The target was a phage tail assembly chaperone from Pseudacidovorax.

Target sequence: MAKFRLKAAPTFDAAVKIPLPGGEVGEIVFTFRHRTKAELDAFMARLQTLTDPEAILEMASGWDLEEPFTIENVVVLLDNHYAAPRQVVDVYVSQLFQAKEKNSASSPLH

Starting nanobody, numbered sequentially along the chain: QVQLVESGGGLVQAEGSLRLSCLVSGDISGAYEMGWYRQAPGKQREFVARIFLESYIQYADSVRGRFTISKDNSKKTLYLQMGSLQPEDTAVYYCRLRSGGDYWGQGTQVTVSS

The two are predicted to dock like this:
């Protein structure tokens, strides 16, 4: 059983499964940034002004690919892997809540 | 490669209702946000409502309780049901989709007369 800590670590790793050309499934392990509920609400409001690569760089600080985690390489990911942005966002939000129950950033039901 | 086409705008009297539709074509496998924005003459475009992922819904304070956003994935269509319309709701309404790119429709005019 993991030791409980009042403050979560500033980052956590999570695997994101991404469909590859030809029907295979790839996996990228991202180093995601932890956010408290208040920080997530602020991020969701700010998200309206970010491009998709910028949003991913605000969600994560790294990945397990050999290429450096940079905005240029995130653009390459999104250009080549059409499902990637949905998969990244879904894993990030799910891992922050450790459940799939988030209904609205401005109107939480749970 | 993604196209958004809004429809359902028009002229309506105050307290009336309209339903806007946004038909999406192309590959939306990466889509994580769909929403509505509006721009009144002489004003900046402002947020109205969005669906994040499949179920996270947010409304601007000015429309909460009067507008309802929904989508139908089988028809690739986003909706905005607008009730209790006021002259201040007069604007061009735009559909937006975020999916790795940022896509906007052409807009549909909503005019609310007093």
């Amino acid at each position: 059983m993991a030791k409980f800590r009042l403050k979560a670590a500033p980052t956590f790793d999570a695997a994101v499964k991404i469909p590859l050309p030809g029907g295979e499934v790839g996996e990228i392990v991202f180093t995601f940034r932890h956010r408290t509920k208040a920080e997530l609400d602020a991020f969701m409001a700010r998200l309206q002004t970010l491009t998709d690569p910028e949003a991913i760089l605000e969600m994560a600080s790294g990945w397990d690919l050999e290429e450096p985690f940079t905005i240029e390489n995130v653009v390459v990911l999104l250009d080549n892997h059409y499902a990637a942005p949905r998969q990244v966002v879904d894993v990030y939000v799910s891992q922050l809540f450790q459940a799939k129950e988030k209904n609205s950033a401005s109107s939480p039901l749970h | 490669q993604v196209q958004l086409v809004e429809s359902g705008g028009g002229l309506v009297q105050a307290e009336g209702s309209l339903r806007l539709s946004c038909l999406v074509s192309g590959d939306i496998s990466g889509a994580y946000e769909m929403g509505w924005y509006r721009q009144a003459p002489g004003k900046q475009r402002e947020f109205v409502a969005r669906i994040f992922l499949e179920s996270y819904i947010q409304y601007a304070d000015s429309v909460r309780g009067r507008f309802t956003i929904s989508k139908d994935n089988s028809k690739k269509t986003l909706y905005l049901q607008m009730g209790s319309l006021q002259p201040e709701d007069t604007a061009v309404y735009y559909c937006r989709l975020r999916s790795g790119g940022d896509y906007w429709g052409q807009g549909t005019q909503v005019t609310v007369s007093s």

All structures and binding outcomes described here were computed, not measured.

The first design made the substitution S29R in the binder's CDR1, where serine only grazed the target's Tyr82, Ala83 and Arg86. It was predicted to be tolerated, without benefit, so the starting nanobody remained the reference, the best design so far. Arg29 packed against target Tyr82 and Ala83, but binder Arg50 stopped packing against target Met44, and the changes may have cancelled out.

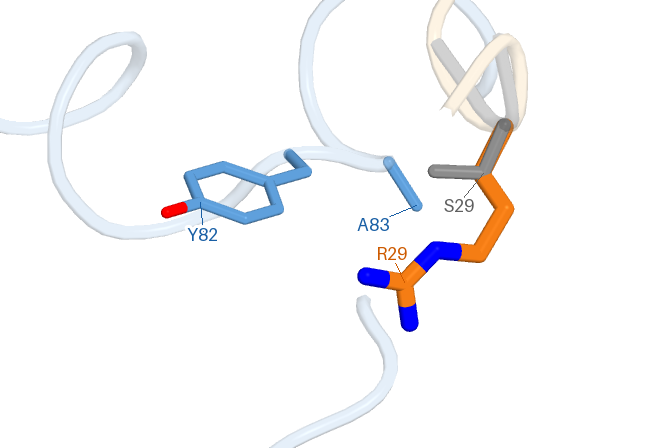
S29R beside target Tyr82 and Ala83, with the old side chain gray, the new one orange and target residues blue. Each close-up shows one of several predicted models, with close polar atoms joined by dashes; the text counts only contacts that most of the models share.

G100A altered a CDR3 glycine whose backbone hydrogen-bonded to target Asp52. The design ranked worse and was set aside. No reliable binding pose emerged, so the cause was uncertain, though even a methyl group can crowd a close approach or restrict a loop's backbone.

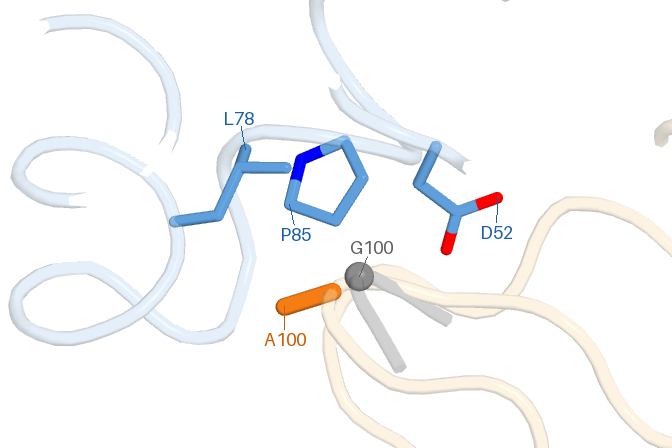
G100A laid onto the reference pose, with target Asp52, Leu78 and Pro85.

In CDR2, S55G removed a side chain that brushed target Asn103 and Ser104. The modelled interface improved, and this design became the reference. Gly55 made no steady contact, but the pose shifted: binder Glu54 settled against target Asp90 and Ser94, while binder Leu53 lost its packing with target Val89 and Asp90, as did binder Arg50 with target Met44. Glycine may have let the loop turn more comfortably.

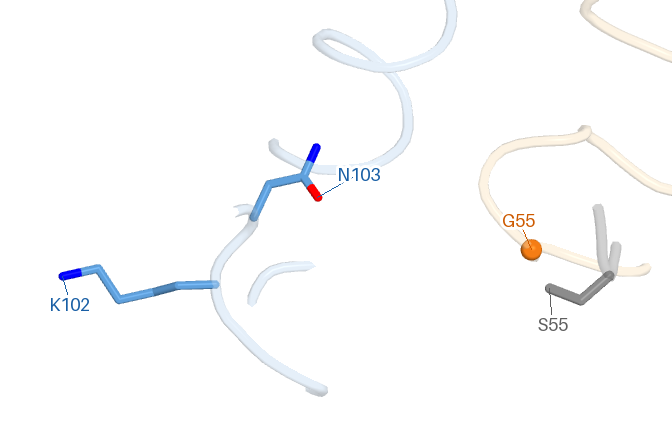
S55G near target Lys102 and Asn103.

The next design paired R50F with G55W, replacing an arginine that now only skimmed target Met44 and Gln48, and the newly introduced glycine. The predicted effect was negative, and neither was kept. Phe50 lay against target Met44 and Gln48, and Trp55 against target Val93 and Phe97. In the shifted pose, binder Glu33 and Tyr37 gained hydrogen bonds to target Gln48, but binder Phe47 and Glu54 lost packing. This design alone could not show which substitution was responsible.

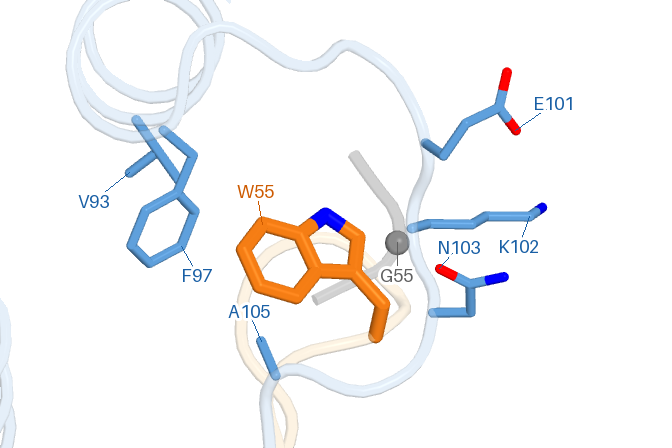
G55W with nearby target residues, including Val93 and Phe97.

I28T changed a CDR1 isoleucine that had no steady contact with the target. It ranked far worse, and the complex could not be modelled with confidence. No lost contact at this position explained the result; the hydrophobic isoleucine may have supported CDR1 from within, a job less suited to small, polar threonine.

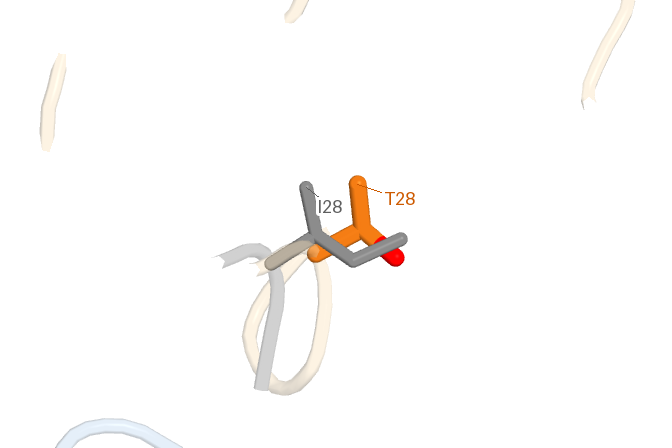
I28T, with no target residue close enough to be drawn.

Binder Phe52, in CDR2, rested on a hydrophobic patch formed by target Met44, Leu47, Val89 and Val93. The substitution F52L was predicted to be severely damaging and left no dependable pose. Leucine is also hydrophobic, so the patch probably needed the size and flat shape of the ring to bridge its helices.

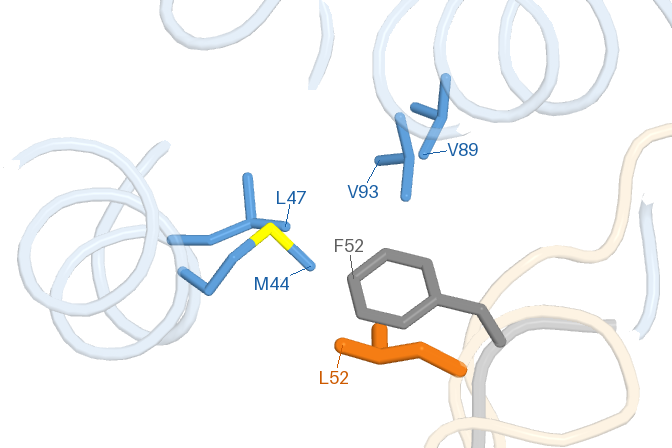
F52L with target Met44, Leu47, Val89 and Val93.

G30N was then combined with R50F. The backbone of binder Gly30 had hydrogen-bonded to those of target Tyr82 and Arg86, while binder Arg50 scarcely reached target Met44 and Gln48. The pair was expected to enhance affinity, and both entered the reference. Asn30 packed against target Ala83, and Phe50 covered target Met44, Ala45 and Gln48, a surface plausibly better suited to a ring than a charge. As the pose moved, the binder's Ser29 backbone bonded to target Arg86 and its Glu33 and Tyr37 to target Gln48, while its Gly101 lost a backbone hydrogen bond to target Asp52. Neither substitution could be credited alone.

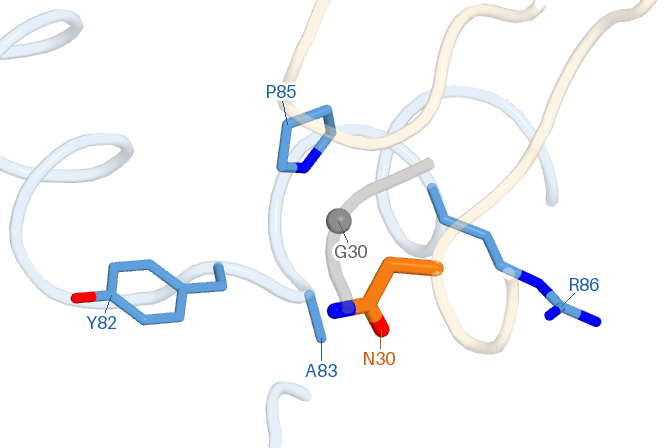
G30N with target Tyr82, Ala83, Pro85 and Arg86.

S99G trimmed a CDR3 serine that made no lasting contact with the target. The predicted effect was positive, making this the new reference. Gly99 made no lasting contact either, so the contacts did not explain the gain. Extra backbone freedom may have helped position the neighbouring binder residue, Arg98.

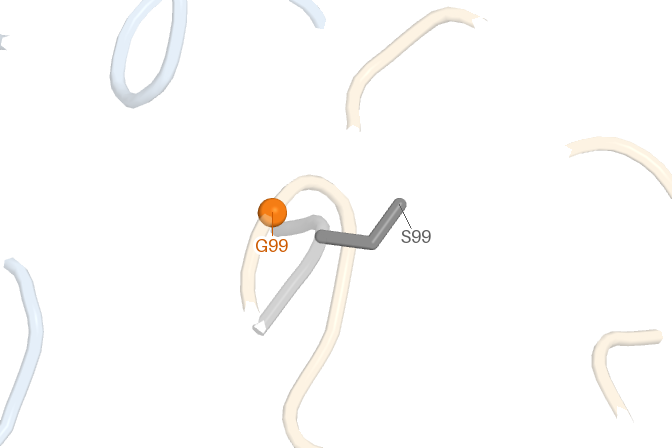
S99G, with no target residue within drawing range.

I28T was tried on this reference, in which binder Ile28 lightly touched target Arg86. The modelled interface deteriorated, and isoleucine stayed. Thr28 had no steady target contact, but since the substitution had also hurt when there was no contact to lose, a role in shaping CDR1 seemed the likelier explanation.

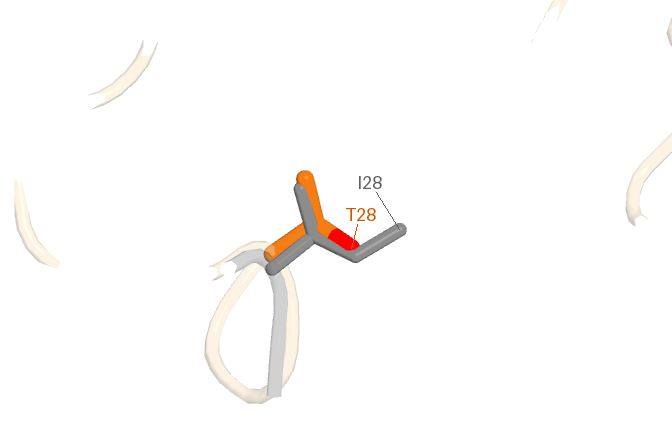
I28T in CDR1, with no target residue near enough to show.

G55W was next made alone, at a glycine that still had no steady partner on the target. The design ranked worse and was dropped. Trp55 reached target Val93 and Phe97, and the pose shifted so that binder Leu53 met target Arg86, Val89 and Asp90. However, binder Ser29 lost its hydrogen bond to target Arg86, and binder Glu54 left target Asp90. With glycine ahead of both serine and tryptophan, loop geometry probably mattered more here than added contact.

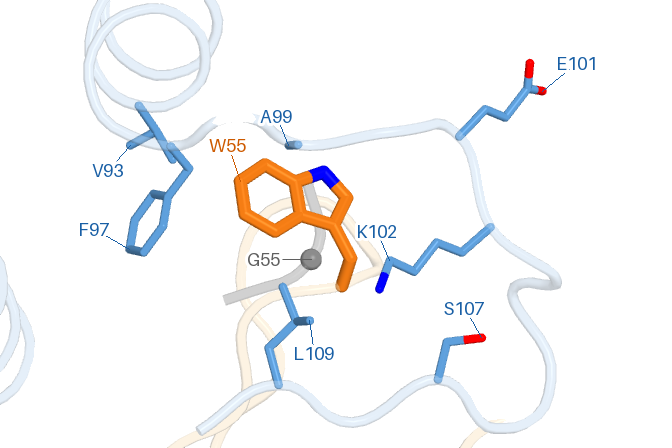
G55W with surrounding target residues, including Val93, Phe97 and Glu101.

R98Y replaced a CDR3 arginine that formed a salt bridge with target Asp52 and hydrogen-bonded to the backbone of target Leu47 and Leu50. It was expected to reduce affinity sharply, and no trustworthy pose was found. Neutral tyrosine presumably could not stand in for a guanidinium group, which can engage a carboxylate and backbone carbonyls at once.

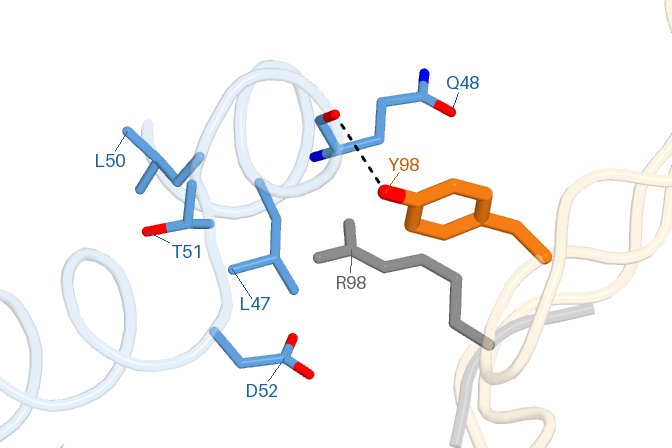
R98Y with target Leu47, Gln48, Leu50, Thr51 and Asp52.

In CDR1, Y32N exchanged a tyrosine that hydrogen-bonded to target Asp52 and packed against it and target Pro85, Arg86 and Val89. The predicted effect was strongly negative, with the binder's placement left uncertain. Asparagine can form hydrogen bonds, but it probably lacked both the reach and the broad packing surface of tyrosine.

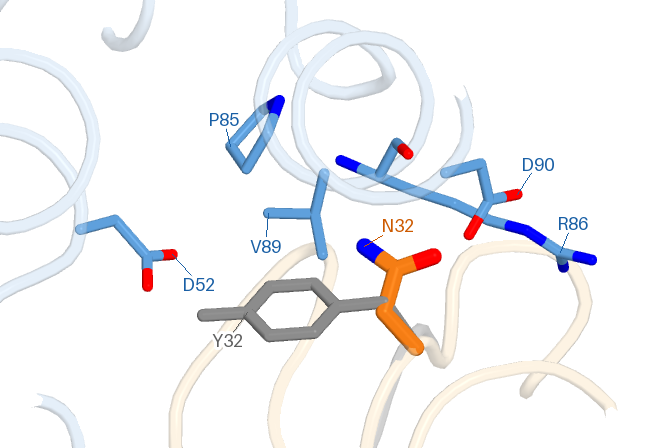
Y32N laid onto the reference pose, with target Asp52, Pro85, Arg86, Val89 and Asp90.

E54D shortened a CDR2 glutamate that leaned against target Asp90 despite their shared negative charge. The modelled interface deteriorated markedly. Asp54 stayed close to that charge but no longer packed there, suggesting that it kept the repulsion and lost the compensating contact.

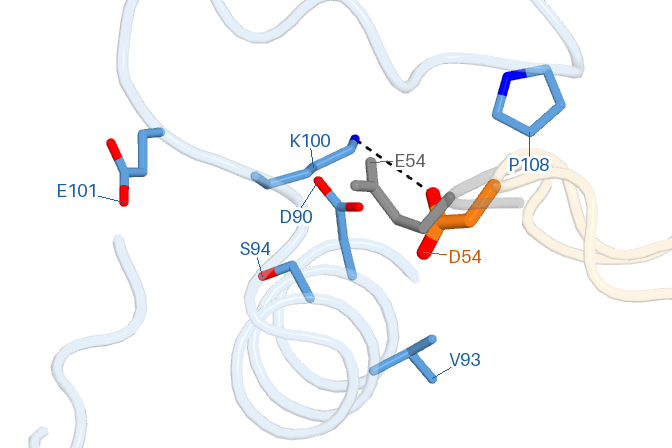
E54D with nearby target residues, including Asp90, Val93 and Ser94.

F52N returned to the binder phenylalanine seated on target Met44, Leu47, Val89 and Val93. This design ranked far worse than the reference and gave no credible pose. A small polar amide is a poor match for a hydrophobic patch, and together with the leucine result this pointed to a need for a large nonpolar ring.

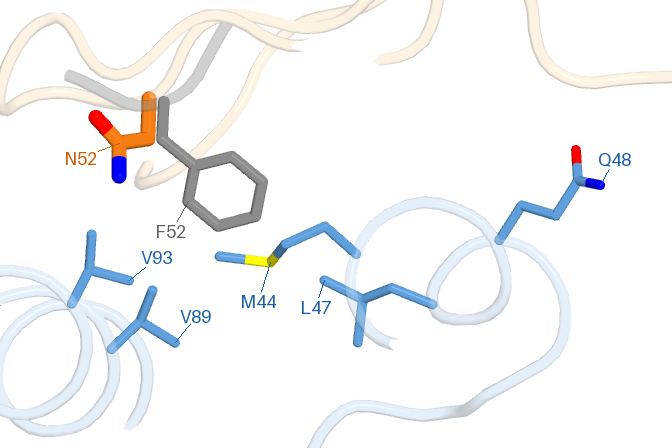
F52N with target Met44, Leu47, Gln48, Val89 and Val93.

Next door, I51Y enlarged a CDR2 isoleucine with no steady target contact. It was predicted to be highly damaging. Tyr51 found no partner either, yet the pose moved: binder Leu53 gained packing, while binder Ser29 lost its bond to target Arg86 and binder Glu54 withdrew from target Asp90. This position usually faces into the nanobody, so the extra bulk may have distorted CDR2.

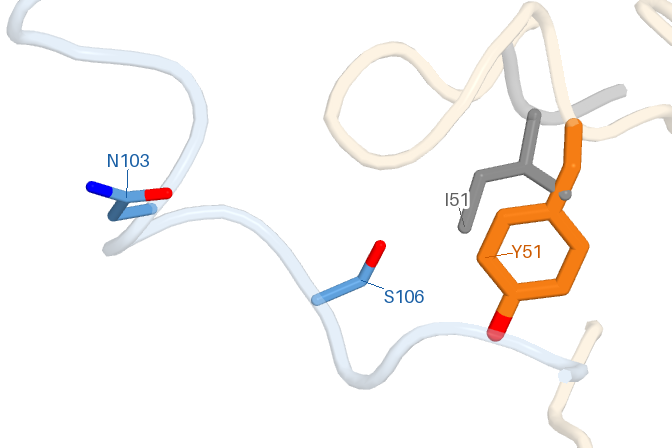
I51Y with target Asn103 and Ser106.

F50Y added a hydroxyl to the binder ring lying across target Met44, Ala45 and Gln48. Affinity was expected to fall steeply, so phenylalanine stayed. Tyr50 hydrogen-bonded to the backbone of target Met44 but packed only against that residue. The shifted pose cost binder Asn30 its contact with target Ala83, and binder Glu33 and Gln58 their hydrogen bonds to target Gln48 and Asp41, respectively. Accommodating the hydroxyl apparently pulled other contacts out of register.

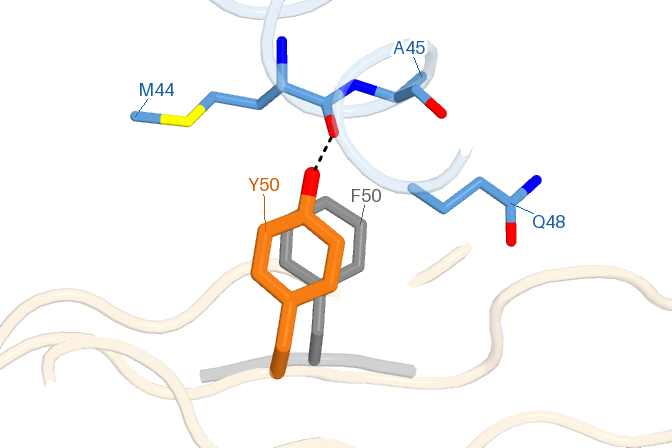
F50Y with target Met44, Ala45 and Gln48.

Another design joined E54D and G55W, changing the binder glutamate that touched target Asp90 and the adjacent glycine, which had no steady contact. It ranked worse, and the reference stood. Asp54 lost steady contact with the target, while Trp55 rested on target Val93 and Phe97. The pose shifted, adding packing by binder Leu53 and breaking the bond from binder Ser29 to target Arg86. The penalty was milder than for E54D alone, perhaps because the aspartate had escaped the like charge.

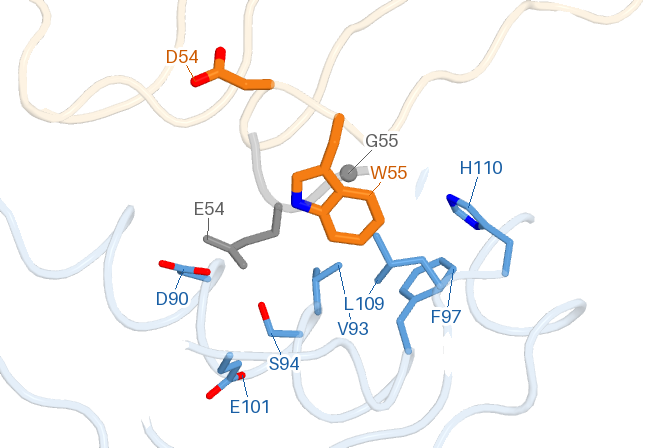
E54D and G55W with target residues including Asp90, Val93, Ser94 and Phe97.

R98Q put a neutral amide in place of the binder arginine that held target Asp52 and the backbone of target Leu47 and Leu50. The predicted effect was heavily negative, and no pose could be assigned with confidence. Glutamine, like tyrosine, can donate hydrogen bonds, so arginine's charge and reach were probably what counted.

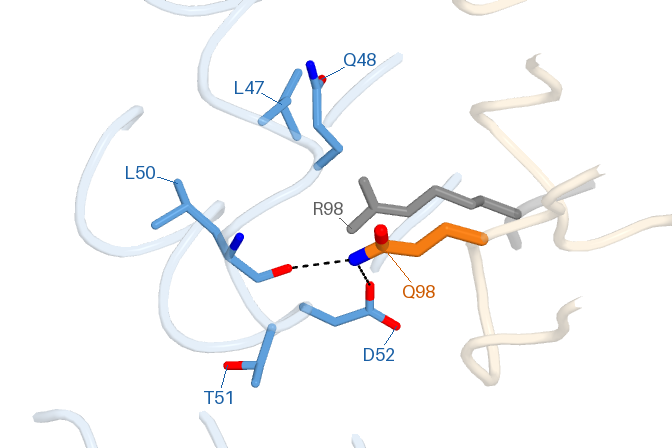
R98Q with target Leu47, Gln48, Leu50, Thr51 and Asp52.

The best design overall carried G30N, R50F, S55G and S99G. It ranked far better than the starting nanobody, and its interface was predicted with moderate confidence.

Final sequence: QVQLVESGGGLVQAEGSLRLSCLVSGDISNAYEMGWYRQAPGKQREFVAFIFLEGYIQYADSVRGRFTISKDNSKKTLYLQMGSLQPEDTAVYYCRLRGGGDYWGQGTQVTVSS

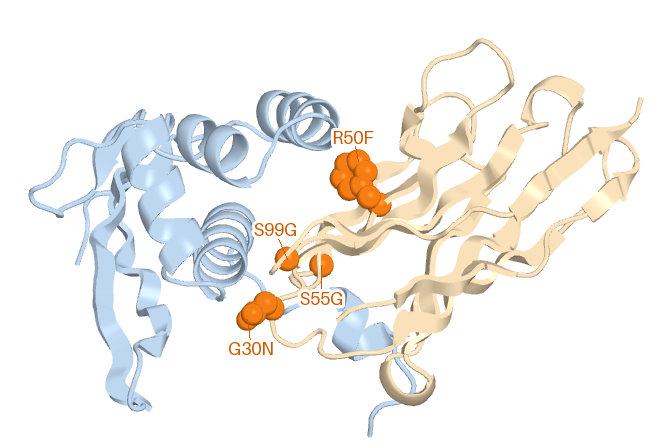
The final complex, with the target pale blue, the binder pale orange and side chains that differ from the start as orange spheres.

Against this target, the predictions favored aromatic rings on the helical surface and a positive charge beside target Asp52. The clearest binder anchors were Phe52 on the hydrophobic patch of target Met44, Leu47, Val89 and Val93; Tyr32, combining ring packing with a hydrogen bond to target Asp52; and Arg98, linking that aspartate to the nearby target backbone. Binder Phe50 and Asn30 were favored as a pair, in a pose where binder Glu33, Tyr37 and Arg96 hydrogen-bonded to target Gln48 and the CDR1 backbone held target Arg86.

Elsewhere in the binder, the predictions preferred glycine at 55 and 99, isoleucine at 28 and 51, and glutamate over aspartate at 54. They argued against shrinking the rings at 32 and 52, neutralizing 98, adding a hydroxyl to Phe50 or placing bulky rings at 51 and 55. A new contact was no guarantee of a better prediction, particularly when it displaced others.